# Fitting a minibinder to an anti-sigma factor antagonist

The surface this binder covers is a stretch of helices and loops, largely hydrophobic and bordered by charged side chains. It belongs to an anti-sigma factor antagonist from Pseudomonadota, and the binder is a helical protein of 87 residues. All structures and binding effects here are computed rather than measured, and may be mistaken.

Target sequence: METKMSLEITVTPEAIDGKRISIKGSLDSNTAPELQRQIDAEITDTTRTTIMDFKELNFLSSAGLRVIFKTKKVMDKNGGKFLLVNLQPQIKKVFEIIKALDGMNVFKDQDEMDDYLTDMQNKVIDEG

Starting binder: SLADRFTPRLDEFAQEIYEPVLGEIKKDGALNATPRQIVQYIQKWLSGEGEDIKIDLAVELAKGNIPVQDFLIYLVRMLREALKELQ

Folding the sequences together gives this model.
């Protein structure tokens, strides 16, 4: 019998006081707790750099994202560096959306918002 | 409406964000908030108490290939209408 948890985690040294966490498979609600346990065991207040390598990660859910952002907060609080490398396009898209929600430079001024709302209303009229 | 173009999950997110953000605007007495000011209230809440919702929302927007701006404009319109009704 083999566990079906399709997540393989490898933690290796990276530079001085750094860790590289390579993640293979699916990071979902079933597997996110295992990643959290590994991070808790390997990432300490003295860890200076954490690199998460997503080269072979095929699926990422919100549960997995919470683990990643929690780790980022830990590294930020410790004054360390947190790097995400080899993000696949569908995963990168999620991070781009979160960045947009954080920045909230969606509208530089009232005119930009009004232009966007006008475009939406015109599209509804044309389709309807 | 724009809501007809969202998945049921996105409508739930809009409601979950709408209620506390409207509360913050009312608490500040900012009933004349501009669209940009309303976005700032949304951003503040999503970056604080709503961080888990922000993450779930981002996943749903990406999955549905829905531009984040479309969702934000819908939410700002909801809040603007609610603020007008209070005046």
């Amino acid at each position: 019998m083999e566990t079906k948890m399709s997540l393989e985690i490898t933690v290796t040294p990276e530079a001085i006081d750094g860790k590289r966490i390579s993640i293979k498979g699916s990071l979902d609600s079933n597997t996110a707790p295992e990643l959290q346990r590994q991070i808790d065991a390997e990432i300490t207040d003295t860890t200076r750099t954490t690199i998460m390598d997503f080269k072979e990660l095929n699926f990422l859910s919100s549960a997995g994202l919470r683990v990643i952002f929690k780790t980022k907060k830990v590294m930020d609080k410790n004054g360390g560096k947190f790097l995400l490398v080899n993000l696949q396009p569908q995963i990168k898209k999620v991070f781009e959306i979160i960045k947009a929600l954080d920045g909230m430079n969606v509208f530089k001024d009232q005119d930009e918002m009004d232009d966007y709302l006008t475009d939406m209303q015109n599209k509804v009229i044309d389709e309807g | 409406s724009l809501a007809d173009r969202f998945t049921p999950r996105l409508d739930e997110f809009a409601q979950e964000i709408y209620e506390p953000v409207l509360g913050e605007i009312k608490k500040d007495g900012a009933l004349n908030a501009t669209p940009r000011q309303i976005v700032q209230y949304i951003q503040k809440w999503l970056s604080g108490e709503g961080e888990d919702i922000k993450i779930d929302l981002a996943v749903e927007l990406a999955k549905g290939n829905i531009p984040v701006q479309d969702f934000l404009i819908y939410l700002v319109r909801m809040l603007r209408e609610a603020l007008k009704e209070l005046q």

Binder helix 3 lies against target residues S62 to K73 and K93 to D102. Helix 2 meets the target loop around M104, and helix 4 reaches target F107 and Y116. Each candidate is made from the running best, initially the starting binder, and compared with it.

## Helix 2 and the polar border

Candidate 1 carries Q43K and is predicted to perform on a par with the running best. On helix 2, Q43 hydrogen-bonds to the backbone of target D102 and rests against D102 and M104, whereas lysine only grazes target L101. The glutamine's contacts seem dispensable, but the mutation is not kept.

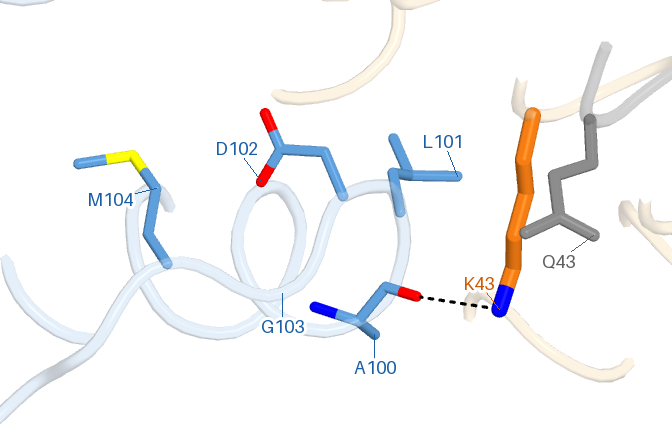
Q43K near target L101, D102 and M104, with the old side chain gray, the new one orange and target residues blue. In every panel, a dashed line is a polar contact in that particular model; a bond that most other predictions lack is treated as absent in the text.

Candidate 2 combines D52Y, Q69Y and D70Y: a large predicted impairment. On helix 3, D52 forms a salt bridge with target R66. On helix 4, Q69 meets target V106 and Y116, while D70 brushes target Y116 and M120. The variant cannot be placed reliably on the target, so lost charge and added bulk are both possible causes.

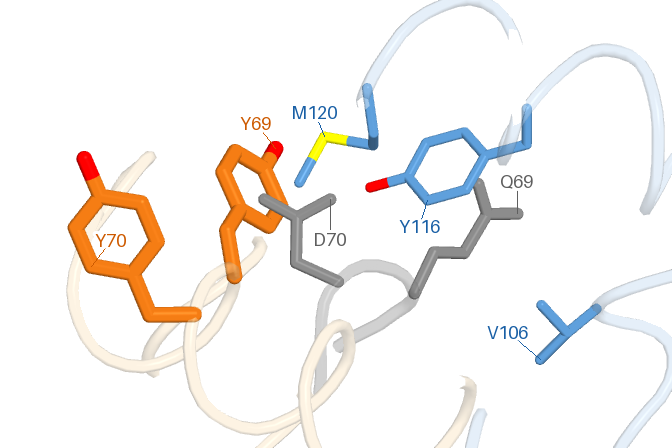
Q69Y and D70Y, overlaid on the earlier pose, with target V106, Y116 and M120.

If R36W and S47K are introduced into helix 2, as in candidate 3, binding is expected to stay about the same. R36 only skims the target, whereas tryptophan lies against its D109, Q110 and M113. K47 makes fuller contact with target D102 than serine does, while binder A62 loses target V94. The added contact brings no net gain, and the starting binder stays.

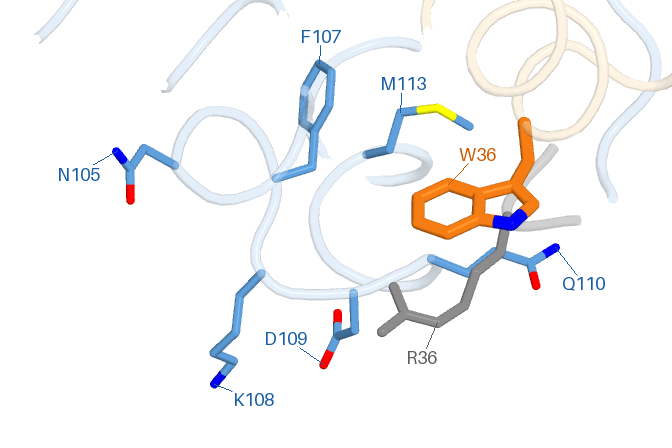
R36W beside target D109, Q110 and M113.

Candidate 4, the R36H and E51I form, is predicted to perform far worse than the running best. R36 has little contact to lose, but E51 on helix 3 forms a salt bridge with target K73, which isoleucine cannot make. That loss is a plausible cause, though the mutations come together and yield no dependable model of the complex.

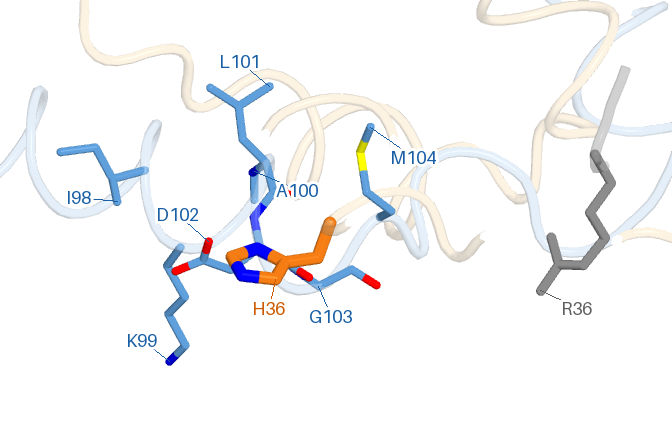
R36H, overlaid on the earlier pose, with target residues I98 to M104.

Candidate 5 pairs R36W with V39L: a predicted improvement. W36 again covers target D109, Q110 and M113. One turn along helix 2, V39 touches target M104, while the longer leucine reaches target F107 and M113, both good hydrophobic partners. Binder Q69 and I73 also gain target F107 and M113 respectively, although binder A62 loses target V94.

Since R36W brings no gain alongside S47K, the leucine or the pairing may be what matters, but V39L is not tested alone. Both mutations enter the running best.

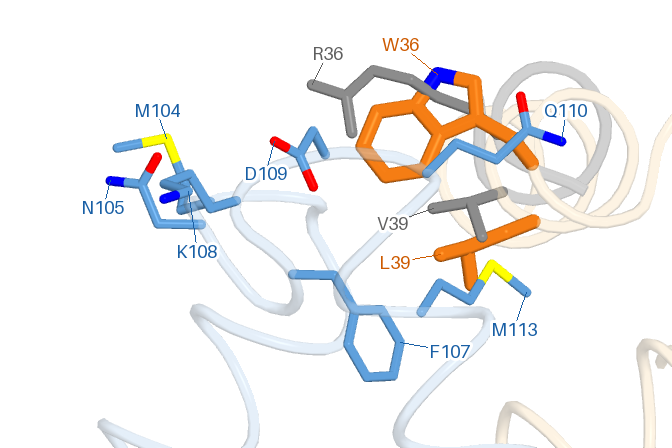
R36W and V39L with target M104, F107, D109, Q110 and M113.

## Along helices 4 and 3

With Q69K introduced into helix 4, candidate 6 is expected to bind about as well as the running best. Lysine keeps the glutamine's contacts with target F107 and Y116, adds V106 and forms a salt bridge with target E112. Meanwhile, binder V68 loses target I97. A surface salt bridge may hardly repay the cost of shedding water, and the mutation is left behind.

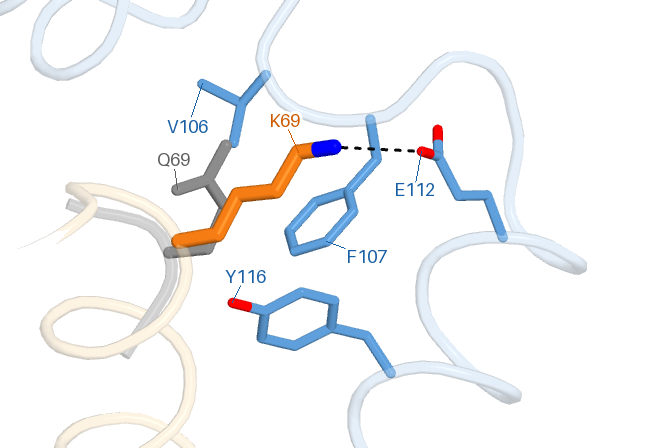
Q69K among target V106, F107, E112 and Y116.

Candidate 7, the E51Y form, performs far worse than the running best in the prediction. Tyrosine removes the charge that pairs with target K73, and no trustworthy bound arrangement emerges. This time the mutation stands alone. Together with the candidate containing E51I, it suggests that this spot on helix 3 needs an acidic side chain.

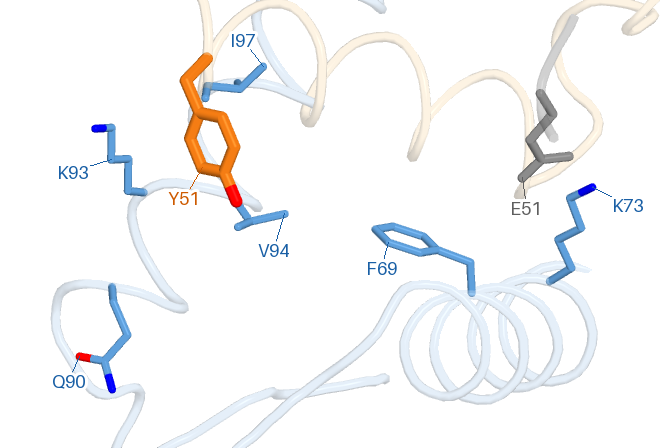
E51Y, overlaid on the earlier pose, with target residues including F69 and K73.

Candidate 8 brings P35M, D56Y and L61I: a severe predicted impairment. P35 on helix 2 sits against target M113 and L117. On helix 3, D56 hydrogen-bonds to target S62 and pairs with R66, while L61 touches target I97. Losing the aspartate's polar bonds could be costly, but the variant's placement is uncertain and no single mutation can be blamed.

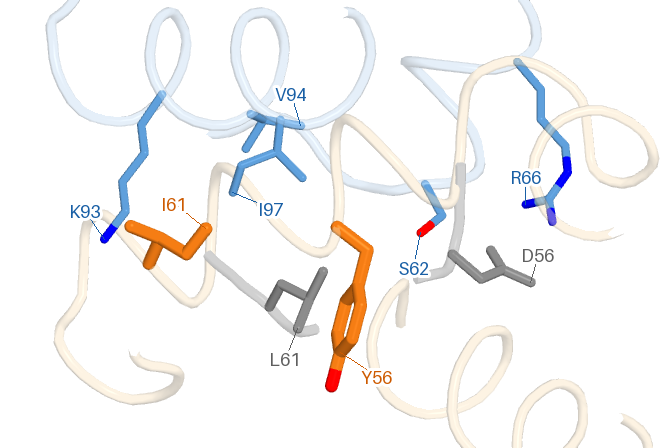
D56Y and L61I, overlaid on the earlier pose, with target S62, R66 and I97.

If I55Y is introduced into helix 3, as in candidate 9, binding is predicted to improve. Isoleucine contacts target S62, L65 and R66. Tyrosine keeps these and extends to target F69 and I98, so its ring probably fills hydrophobic space that the shorter side chain leaves open. The gain comes despite losing a salt bridge from binder R5 to target E127 and a backbone hydrogen bond between binder D52 and target R66. I55Y joins the running best.

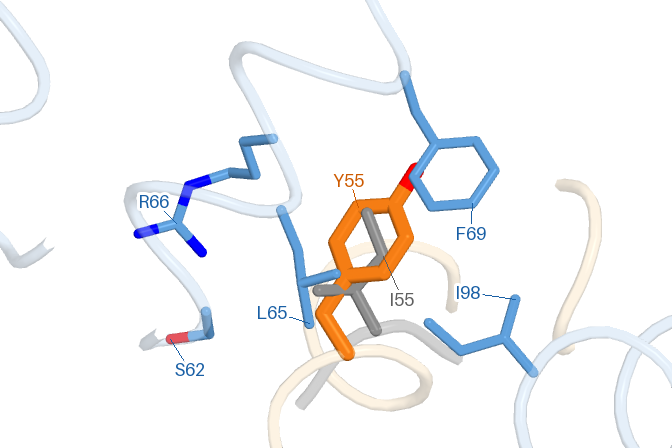
I55Y with target S62, L65, R66, F69 and I98.

## Around target F107 and binder helix 4

Candidate 10, with L39K and L46A on helix 2, is computed to perform far worse than the running best. L39 lies against target F107 and M113, and L46 against target L101. The variant has no reliable bound structure. One mutation puts a charge at a hydrophobic contact and the other shortens a hydrophobic side chain, so either could be responsible.

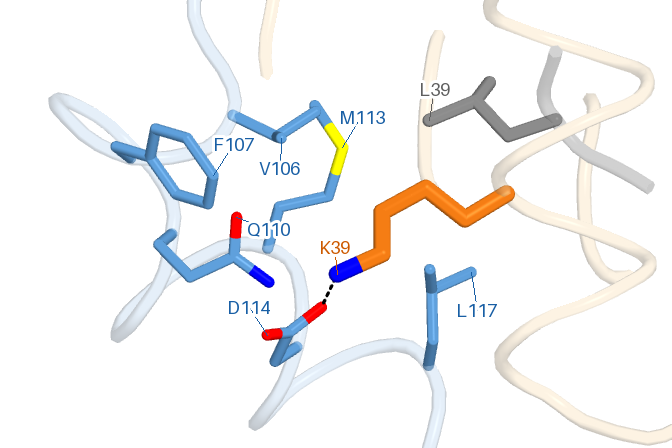
L39K with target V106, F107, M113 and L117.

Candidate 11 tries Q69K again, now alongside Y55: a probable wash in the prediction. Both glutamine and lysine contact target V106, F107 and Y116. Lysine adds a hydrogen bond to the target V106 backbone and the salt bridge to E112. Extra polar bonds here again bring no clear benefit, and Q69 stays.

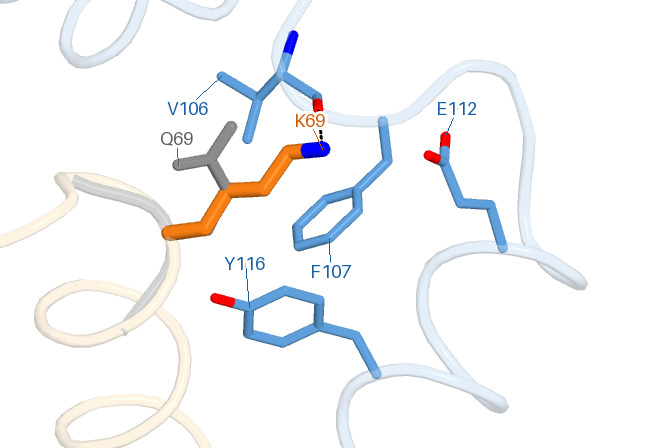
Q69K beside target V106, F107, E112 and Y116.

If L75Q is introduced into helix 4, as in candidate 12, binding is expected to weaken greatly. Neither side chain makes lasting contact with the target. Elsewhere, binder L2 and D70 both lose target M120, and D70 loses its hydrogen bond to target Y116. The effect appears indirect: leucine may support the binder's own core in a way that polar glutamine cannot.

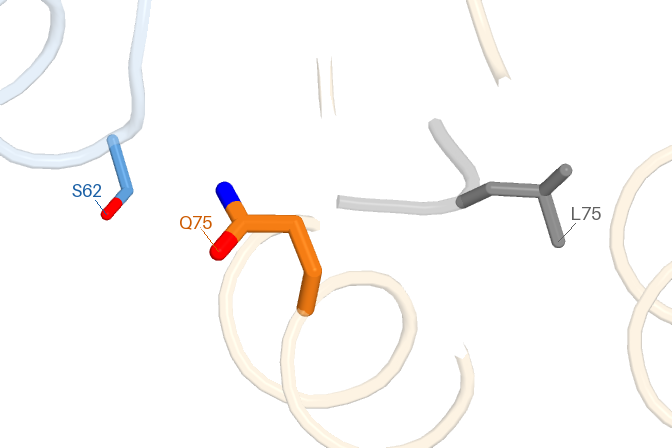
L75Q, with the old binder overlaid on the new pose and target S62 drawn.

## The target surfaces around L65 and M120

Candidate 13, carrying Y55E, V59L and D70L, is predicted to perform worse than the running best. On helix 3, E55 gains a salt bridge with target R66 but gives up S62, F69 and I98. L59 settles against target S61, S62, L65 and V94, a patch that valine only skims. On helix 4, L70 loses the aspartate's hydrogen bonding to target Y116, while binder R77 gains target M120. Given the earlier benefit of Y55, removing its ring is a likely contributor, though it is not isolated here.

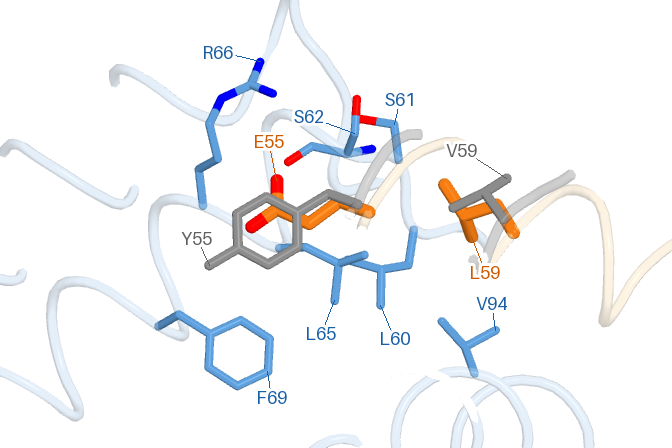
Y55E and V59L with target S62, L65, R66, F69 and V94.

Candidate 14 makes L2I: a predicted wash. In the binder's opening loop, either side chain rests against target M120, although binder D70 loses its own contact with that methionine. These similar hydrophobic residues seem interchangeable here, and L2 is retained.

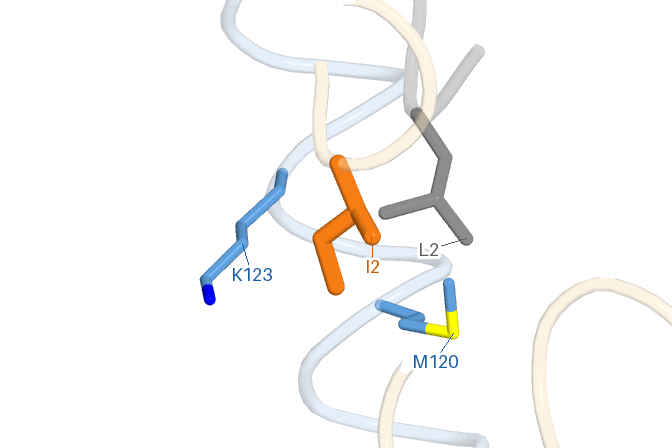
L2I beside target M120 and K123.

With D52H, A58P and R77I introduced, candidate 15 is expected to bind far more weakly. D52 pairs with target R66, A58 nestles against target I97 and I98, and R77 on helix 4 touches target L117. No reliable complex shows what their replacements do. Proline tends to disrupt helices, making A58P in helix 3 a suspect, but the lost charge at position 52 could also matter.

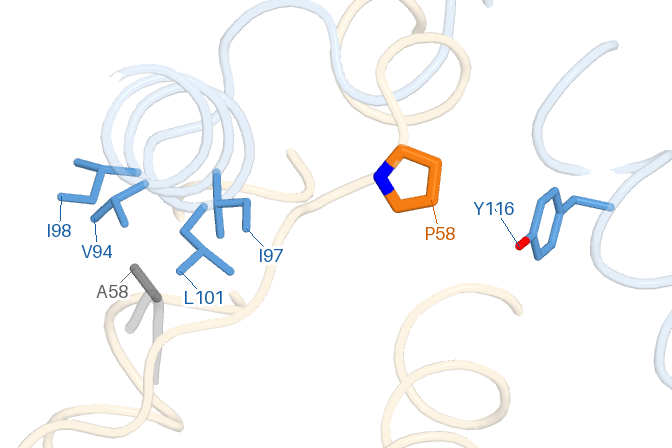
A58P, overlaid on the earlier pose, with target V94, I97, I98 and L101.

## Polar contacts around the rim

Candidate 16, the N65S and D70S form, is modelled as performing on a par with the running best. In the loop before helix 4, S65 loses the asparagine's hydrogen bond to target K93. S70 gives up hydrogen bonding to target Y116 and contact with M120, and binder Q69 also loses Y116. These interactions appear to contribute little overall. Neither mutation is kept.

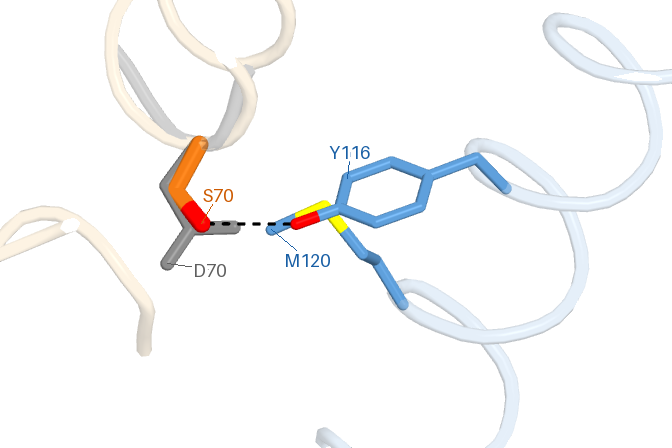
D70S with target Y116 and M120.

Candidate 17 combines Q43H, V59L and R77Q: a predicted improvement. In the running best, Q43 hydrogen-bonds to the backbone of target A100 and touches G103. Histidine instead bonds to the backbone of target L101 and G103 and lies against D102 and G103. L59 again fills out the contact with target S61, S62, L65 and V94. Q77 keeps the arginine's contact with target L117, while binder V68 loses target I97.

A better fit to the target backbone and fuller hydrophobic packing are both plausible reasons. V59L also appears in the poorer candidate 13, and no mutation here can take sole credit. All three are carried forward.

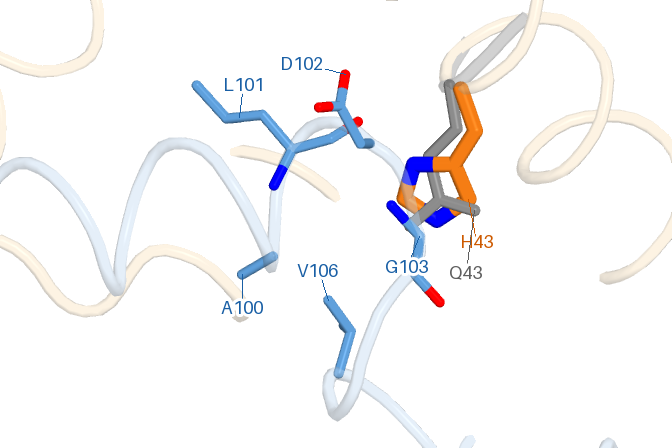
Q43H with target A100, L101, D102 and G103.

## The whole interface

The overall best is candidate 17, which carries R36W, V39L, Q43H, I55Y, V59L and R77Q and is predicted to bind far better than the starting binder.

Final binder: SLADRFTPRLDEFAQEIYEPVLGEIKKDGALNATPWQILQYIHKWLSGEGEDIKYDLALELAKGNIPVQDFLIYLVQMLREALKELQ

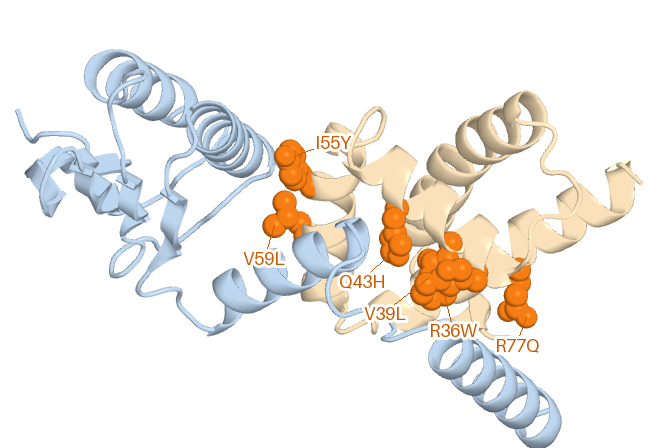
The final complex, with the target pale blue, the binder pale orange and side chains that differ from the start as orange spheres.

The predictions favor a binder that fills two hydrophobic patches. On helix 3, they favor tyrosine at position 55, reaching target L65 and F69, the only gain traced to a single mutation. Leucine at 59 accompanies it, against target L65 and V94. On helix 2, they favor tryptophan at 36 together with leucine at 39, covering the area around target F107 and M113. Histidine at 43, bonded to the target backbone, belongs to a favored combination.

They also favor keeping an acid at binder position 51 opposite target K73, and leucine at 75, probably for the fold. With less certainty, because these were changed only in groups, they favor keeping the binder's acidic D52 and D56, hydrophobic L46 and small A58. Changes to avoid, on similarly grouped evidence, are charges at 39 or 55 and proline within helix 3. Adding polar bonds at binder position 69, or removing them at 65 and 70, makes little predicted difference.